Fitting a nanobody to a helical site on a CARD18-like protein

This site asks a binder to cover nonpolar side chains while satisfying the charged groups and exposed backbone beside them, since burying a polar group without a partner is costly. It is formed by helices and both chain ends of caspase recruitment domain-containing protein 18-like, from Percomorphaceae.

Target sequence: MAEATLDKIRRDFVERSSKELINQLLDDLFADRILNEGEKDAILEENKSRVDKARCLLDSVKRKGNEASGKMIEHLQRRDPTLSSQLGL

Starting nanobody: QVQLQESGGGLVQAGGSLRLSCAASGGTSSIRIMGWFRQAPGKEREFVAASNRNGALKYYADSVRGRFTISRDNAKNTVYLEMNSLKPEDTAVYYCAASELYLIEEFIRREELFWGQGTQVTVSS

Structure prediction before any mutation:
């Protein structure tokens, strides 16, 4: 369910998310223990563009399952209500 | 099972105000969106307003924007609809609805909603 929501918002999230939001989400998901330090660092270091970082972040969280996906959505809603509204969240 | 109970409906003169409440019980931790629909006699049930869990994201039908305000009290698992500047065309049964889905368009299209029993609002001219 939350995984399916990530699929539905993927294109617009990737296009519209800011560098700052991506960093905030990575930090939040690290604090939740959904991502470990190595995974967070890989997303930042192995992806050069903001767009590729956003794709990798979302896809990595989705692969971790429905609970992880739900936590990302809730952090997104809290961190960036304007973008969340544009995404239909 | 999520259960929803509306209250606060009644008869009011045009230009008046009412406050609707909807208390949720059973399984409420999975609720992502709560809101209101209304149905006038002979018409389809239509979206009125919705709010996400933390209340930061609020959505309104164009016909009520600026007149109605949705709010939530998560400690009480309750959503409120403050209805001001009521018009005779606001006369309807108002239904509380809840969703475990995240997207507002899924809520508006009535996908997988839990429903209350409804409360009558009548606005006299």
């Amino acid at each position: 369910m939350a995984e399916a929501t990530l699929d539905k918002i993927r294109r617009d999230f990737v296009e519209r998310s800011s560098k700052e939001l991506i960093n905030q989400l990575l930090d939040d998901l690290f604090a939740d223990r959904i991502l470990n330090e190595g995974e967070k660092d890989a997303i930042l270091e192995e992806n050069k563009s903001r767009v590729d970082k956003a794709r990798c972040l979302l896809d990595s969280v989705k692969r971790k399952g429905n609970e992880a996906s739900g936590k990302m959505i809730e952090h997104l809603q809290r961190r960036d209500p304007t973008l969340s509204s544009q995404l239909g969240l | 099972q999520v259960q929803l109970q509306e209250s606060g409906g009644g008869l009011v003169q045009a230009g008046g105000s009412l406050r609707l409440s909807c208390a949720a019980s059973g399984g409420t931790s999975s609720i992502r969106i709560m809101g209101w629909f209304r149905q006038a006699p002979g018409k389809e049930r239509e979206f009125v307003a919705a709010s996400n869990r933390n209340g930061a994201l609020k959505y309104y039908a164009d016909s009520v924007r600026g007149r109605f305000t949705i709010s939530r009290d998560n400690a009480k698992n309750t959503v409120y609809l403050e209805m001001n500047s009521l018009k005779p065309e606001d006369t309807a049964v108002y239904y509380c609805a809840a969703s475990e889905l995240y997207l507002i368009e899924e809520f508006i299209r009535r996908e997988e909603l839990f429903w209350g029993q409804g409360t009558q609002v009548t606005v006299s001219s």

Every structure and binding outcome here is computed, and nothing has been measured. Numbering runs sequentially along each chain, with no antibody scheme. A script chooses the nanobody substitutions, and each variant is compared with the template, meaning the best design so far.

The first variant is R53K/Y102H. In CDR2, R53 forms a salt bridge with target E74, while Y102 in CDR3 rests against target A2 and I73. The predicted outcome for engagement is a large loss. No reliable pose emerges, so lost reach at 53 and a smaller ring at 102 are only possible explanations.

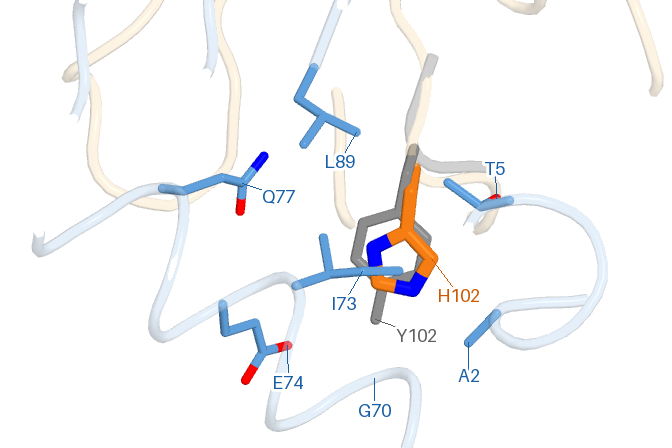
Y102H laid onto the template's pose near target A2 and I73, with the old side chain gray, the new one orange and target residues blue. These views use one predicted model apiece and draw its polar contacts as dashes; the text follows the consensus of the predictions, so the two can differ.

L57H/E100T replaces a CDR2 leucine lying across target Q77, P81, S84 and S85, and a CDR3 glutamate with no steady partner. The pair weakens predicted affinity. H57 hydrogen-bonds to the backbone of target L89 but retains only S85 from the old patch, suggesting that the bond does not repay the lost packing.

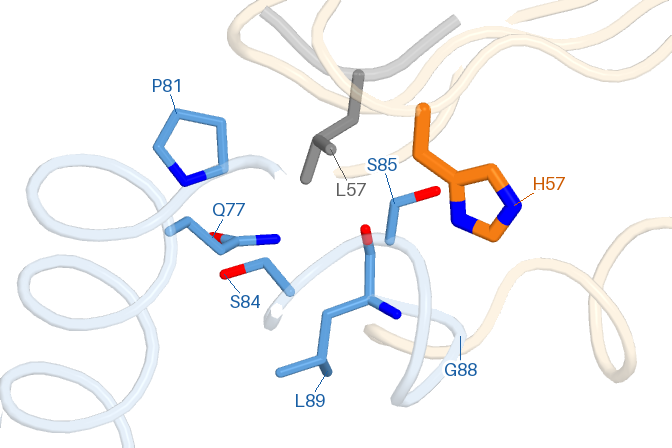
L57H beside target Q77, P81, S85 and L89.

L103W/I104H alters adjacent CDR3 residues: L103 contacts target T5, K8 and L89, and I104 sits against target G88, with a hydrogen bond between their backbones. Afterward, modelled affinity is far lower. The model cannot place the nanobody with confidence, perhaps because tryptophan crowds the site and disturbs that backbone pairing.

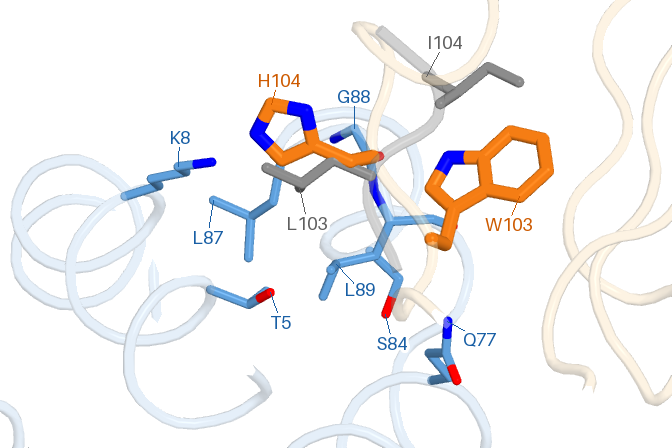
L103W/I104H overlaid on the template near target T5, K8, G88 and L89.

In L101F/L103T, the CDR3 leucine touching target M1 becomes aromatic, and the one against target T5, K8 and L89 becomes small and polar. Per the model, this probably impairs recognition severely. There is no dependable complex to inspect, though threonine would plausibly cover less nonpolar surface.

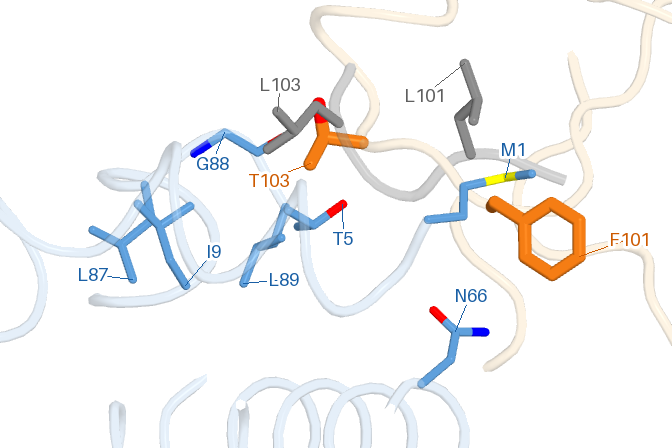
L101F/L103T in the template's pose, with target M1, T5 and L89.

Y102L/L103F removes the ring beside target A2 and I73 and puts one where leucine meets target T5, K8 and L89. In silico, affinity declines sharply relative to the template. No convincing pose results, which hints that the aromatic and aliphatic positions are not interchangeable.

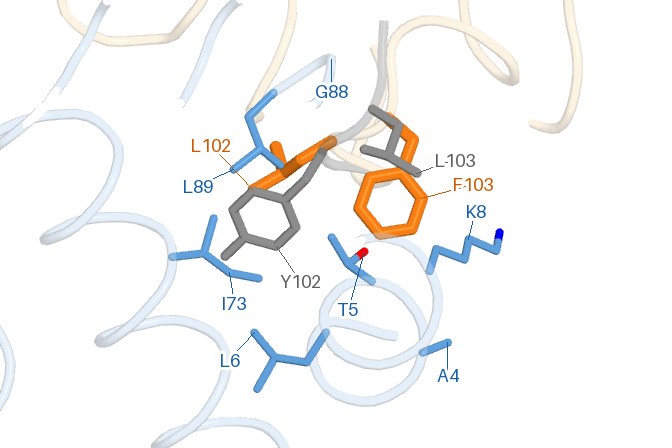
Y102L/L103F superimposed on the template near target T5, K8 and I73.

Y59F/L103Y changes two neighbors of target L89, including the CDR2 tyrosine that hydrogen-bonds to its backbone. The complex is predicted to form far less readily. Its geometry is uncertain, but losing a hydroxyl at 59 or adding bulk at 103 could each contribute.

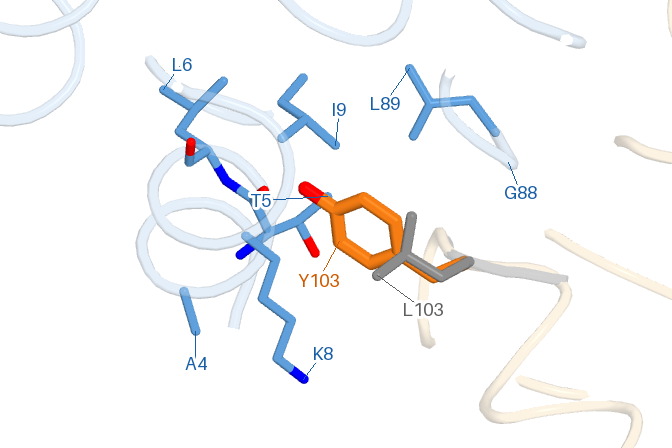
L103Y placed in the template's pose among target T5, K8 and L89.

Y102L/E106D replaces the ring on target A2 and I73 and shortens the CDR3 glutamate that pairs with target K8. The computed result is a large loss of engagement. No trustworthy pose is found. Aspartate keeps the charge and may lack the reach, but Y102L could equally be responsible.

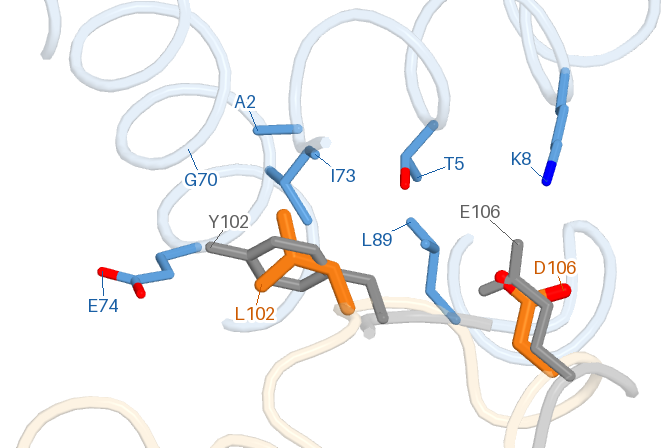
Y102L/E106D laid over the template beside target A2, K8 and I73.

A56L/Y59H enlarges a CDR2 alanine with no steady contact and replaces the tyrosine on target L89. This greatly improves predicted affinity. L56 reaches target P81, H59 keeps the hydrogen bond to the L89 backbone without the packing, and binder L103 adds target G88. Covering proline's nonpolar ring is a plausible benefit, although neither substitution is tested alone. This becomes the template, in which L57 also touches target L89.

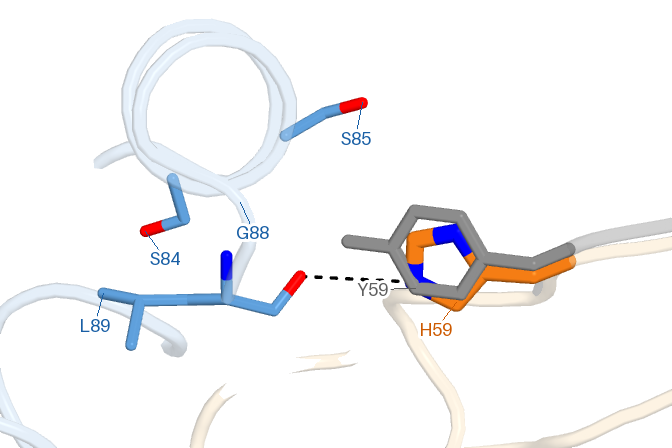
Y59H next to target S84, S85, G88 and L89.

Y102F/L103F removes the hydroxyl from the ring on target A2 and I73 and enlarges the leucine on target T5, K8, G88 and L89. Expected affinity is then much lower. F102 adds target T5 and F103 adds target I9, but binder L57, H59 and I104 lose contacts with the target's C-terminal end. Extra bulk may be displacing the surrounding interface.

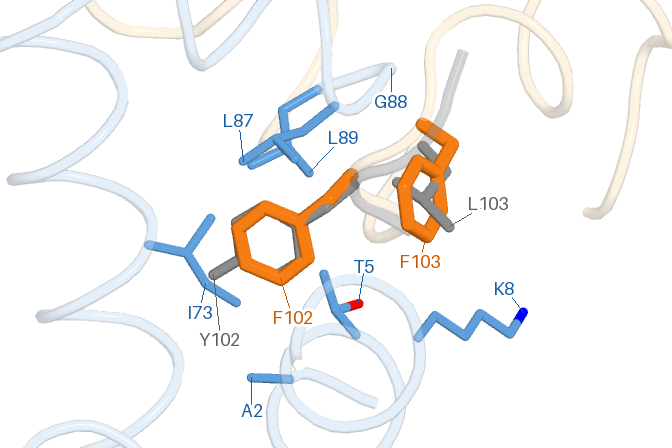
Y102F/L103F among target A2, T5, K8, I73 and L89.

N52F/L57H changes a CDR2 asparagine that only grazes target Q77 and the leucine spanning target Q77, P81, S84, S85 and L89. The model suggests that recognition is greatly impaired. F52 meets target L89 and H57 bonds to the backbone of target P81 and L89, yet binder R32 and R53 lose their salt bridges to target E74, and H59 loses its hydrogen bond. The new contacts seem to come with a poorer overall fit.

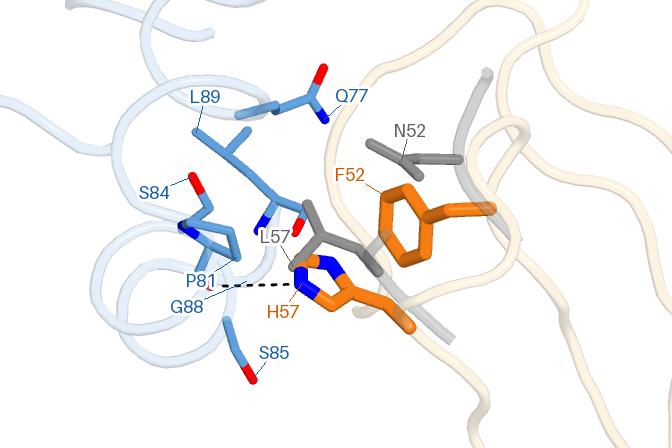
N52F/L57H with target Q77, P81, S84 and L89.

L103N/E106I swaps polarity around target K8, replacing both the leucine against it and its salt-bridge partner. Computed affinity falls far below the template's. The nanobody has no reliable placement, plausibly because nonpolar packing and charge pairing go together.

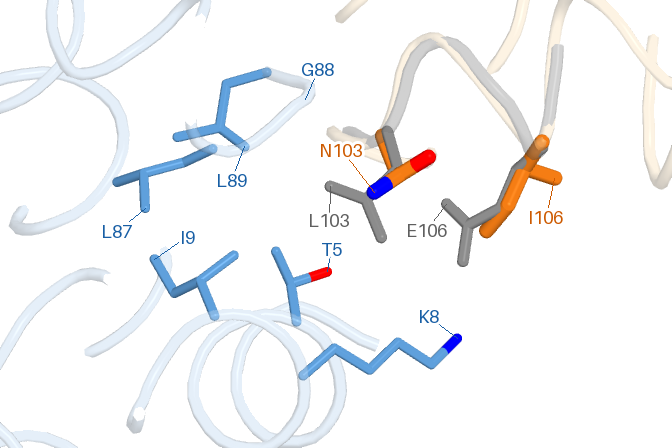
L103N/E106I set into the template's pose near target T5, K8 and L89.

N52H/L103S puts a ring at the glancing contact with target Q77 and shrinks the leucine between target T5 and L89. In the prediction, the complex forms much less readily. Without a credible pose the cause stays open, though serine could leave leucine's space unfilled.

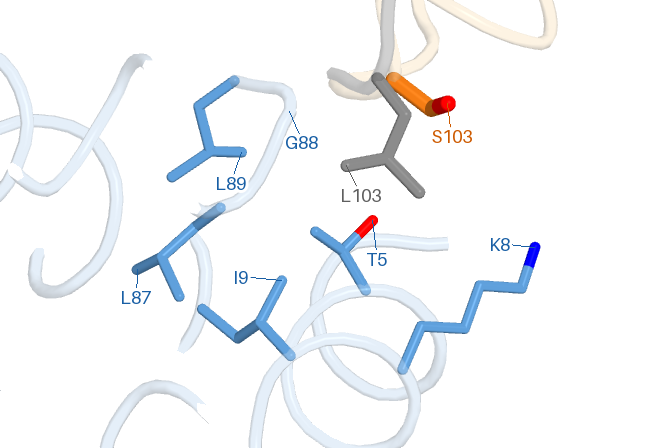
L103S overlaid on the template beside target T5, K8 and L89.

L57Y/L101V enlarges the leucine along the target's P81 helix and shortens the one on target M1. The modelled effect on engagement is a large loss. Y57 touches target S85, G88 and L89, leaving Q77, P81 and S84, and V101 has no steady partner. Binder R109 also comes near the like-charged target K8. The ring may fit only by shifting the nanobody.

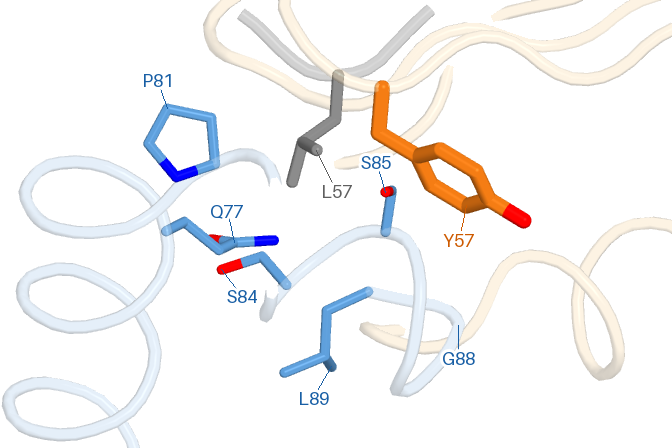
L57Y alongside target P81, S85, G88 and L89.

L103V/E106R trims the leucine against target T5 and K8 and reverses the charge paired with K8. The combination greatly weakens predicted affinity. No dependable arrangement appears. Repulsion between arginine and lysine is a reasonable suspect, as is valine's shorter reach.

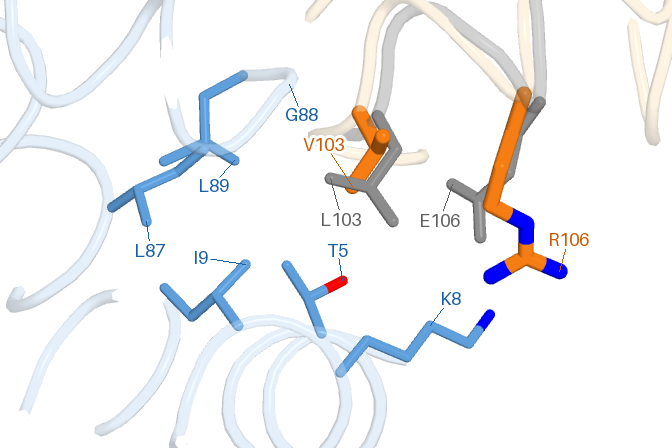
L103V/E106R in the template's pose, near target T5, K8 and G88.

L57V/Y102W shortens the leucine on the target's P81 helix and enlarges the ring on target A2 and I73. With these substitutions, predicted affinity is higher. W102 keeps those partners and adds target T5, G70 and E74, so its broad ring may bridge the helices better. V57 holds the helix, though both it and L103 release target L89, and binder N52 gains a hydrogen bond to target Q77. Both substitutions enter the template.

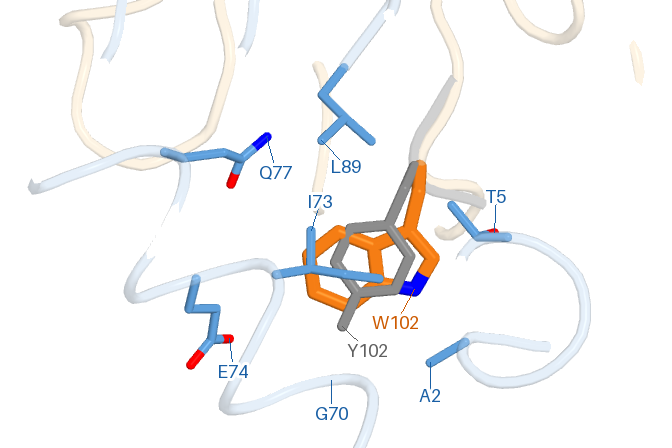
Y102W against target A2, T5, G70, I73 and E74.

H59L/L103Y replaces the histidine touching target S85 and bonding to the L89 backbone, plus the leucine now on target T5 and K8. According to the model, recognition probably suffers badly. The pose is unresolved, but leucine cannot supply histidine's side-chain hydrogen bond, and tyrosine may fit poorly at 103.

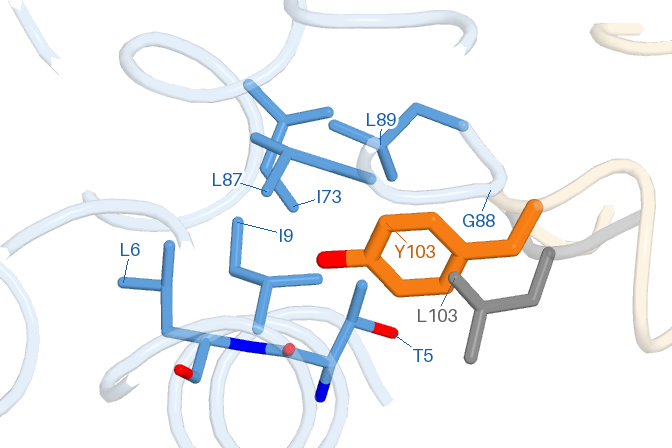
L103Y superimposed on the template near target T5, I9 and L89.

R32T/V57L removes a CDR1 arginine that by now has no steady contact and restores leucine where valine touches target Q77, P81, S84 and S85. In silico, affinity improves over the template. L57 regains target L89 and L103 regains target G88, although H59 loses its contacts with target S85 and L89. Leucine's reach is a likely contributor, while the contacts do not explain any effect of R32T. Both substitutions are kept.

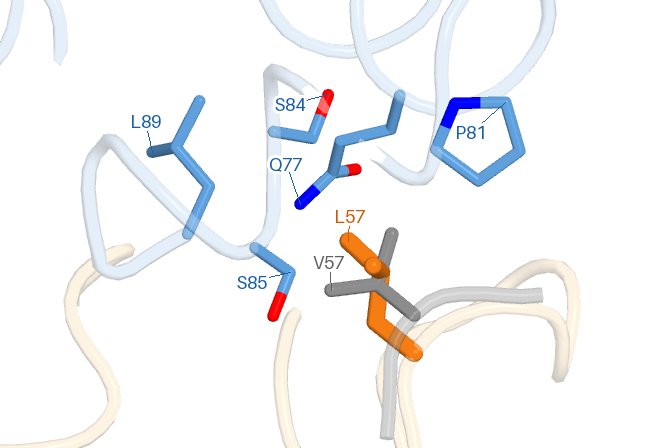
V57L across target Q77, P81, S84, S85 and L89.

That variant is the best overall, carrying R32T/A56L/Y59H/Y102W relative to the start. It is predicted to bind far better than the starting nanobody, with a confidently modelled interface.

Final nanobody: QVQLQESGGGLVQAGGSLRLSCAASGGTSSITIMGWFRQAPGKEREFVAASNRNGLLKHYADSVRGRFTISRDNAKNTVYLEMNSLKPEDTAVYYCAASELWLIEEFIRREELFWGQGTQVTVSS

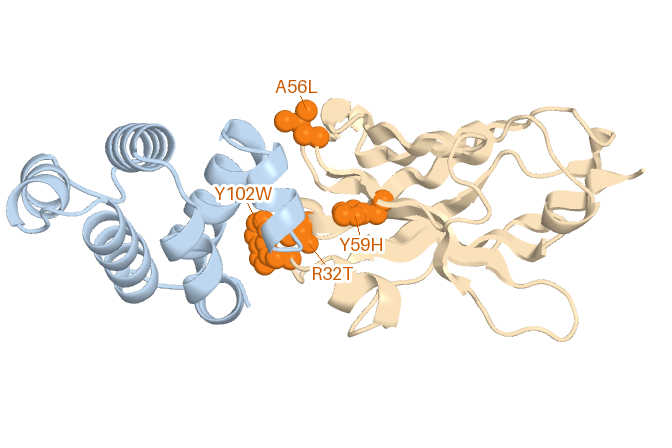
The whole final complex, with the target pale blue, the nanobody pale orange and side chains that differ from the start as orange spheres.

For this target, the predictions favor a CDR3 with a broad aromatic at 102, spanning target A2, T5, G70, I73 and E74, and leucine at 103, against target T5, K8, G88 and L89. In CDR2 they favor leucines at 56 and 57, covering target P81 and its surroundings. Polar partners complete the fit: binder N52 with target Q77, R53 with target E74, E106 with target K8, and the I104 backbone with target G88.

The predictions argue most consistently against replacing L103, since variants with larger, smaller or more polar residues there all fare far worse. They also disfavor variants with histidine or tyrosine at 57, a side chain smaller than tyrosine at 102, or an altered salt-bridge partner at 53 or 106. Every substitution comes paired with another, so these preferences remain inferences. Added bulk looks most promising where it covers more of the target while leaving the neighboring packing and charge pairs largely in place.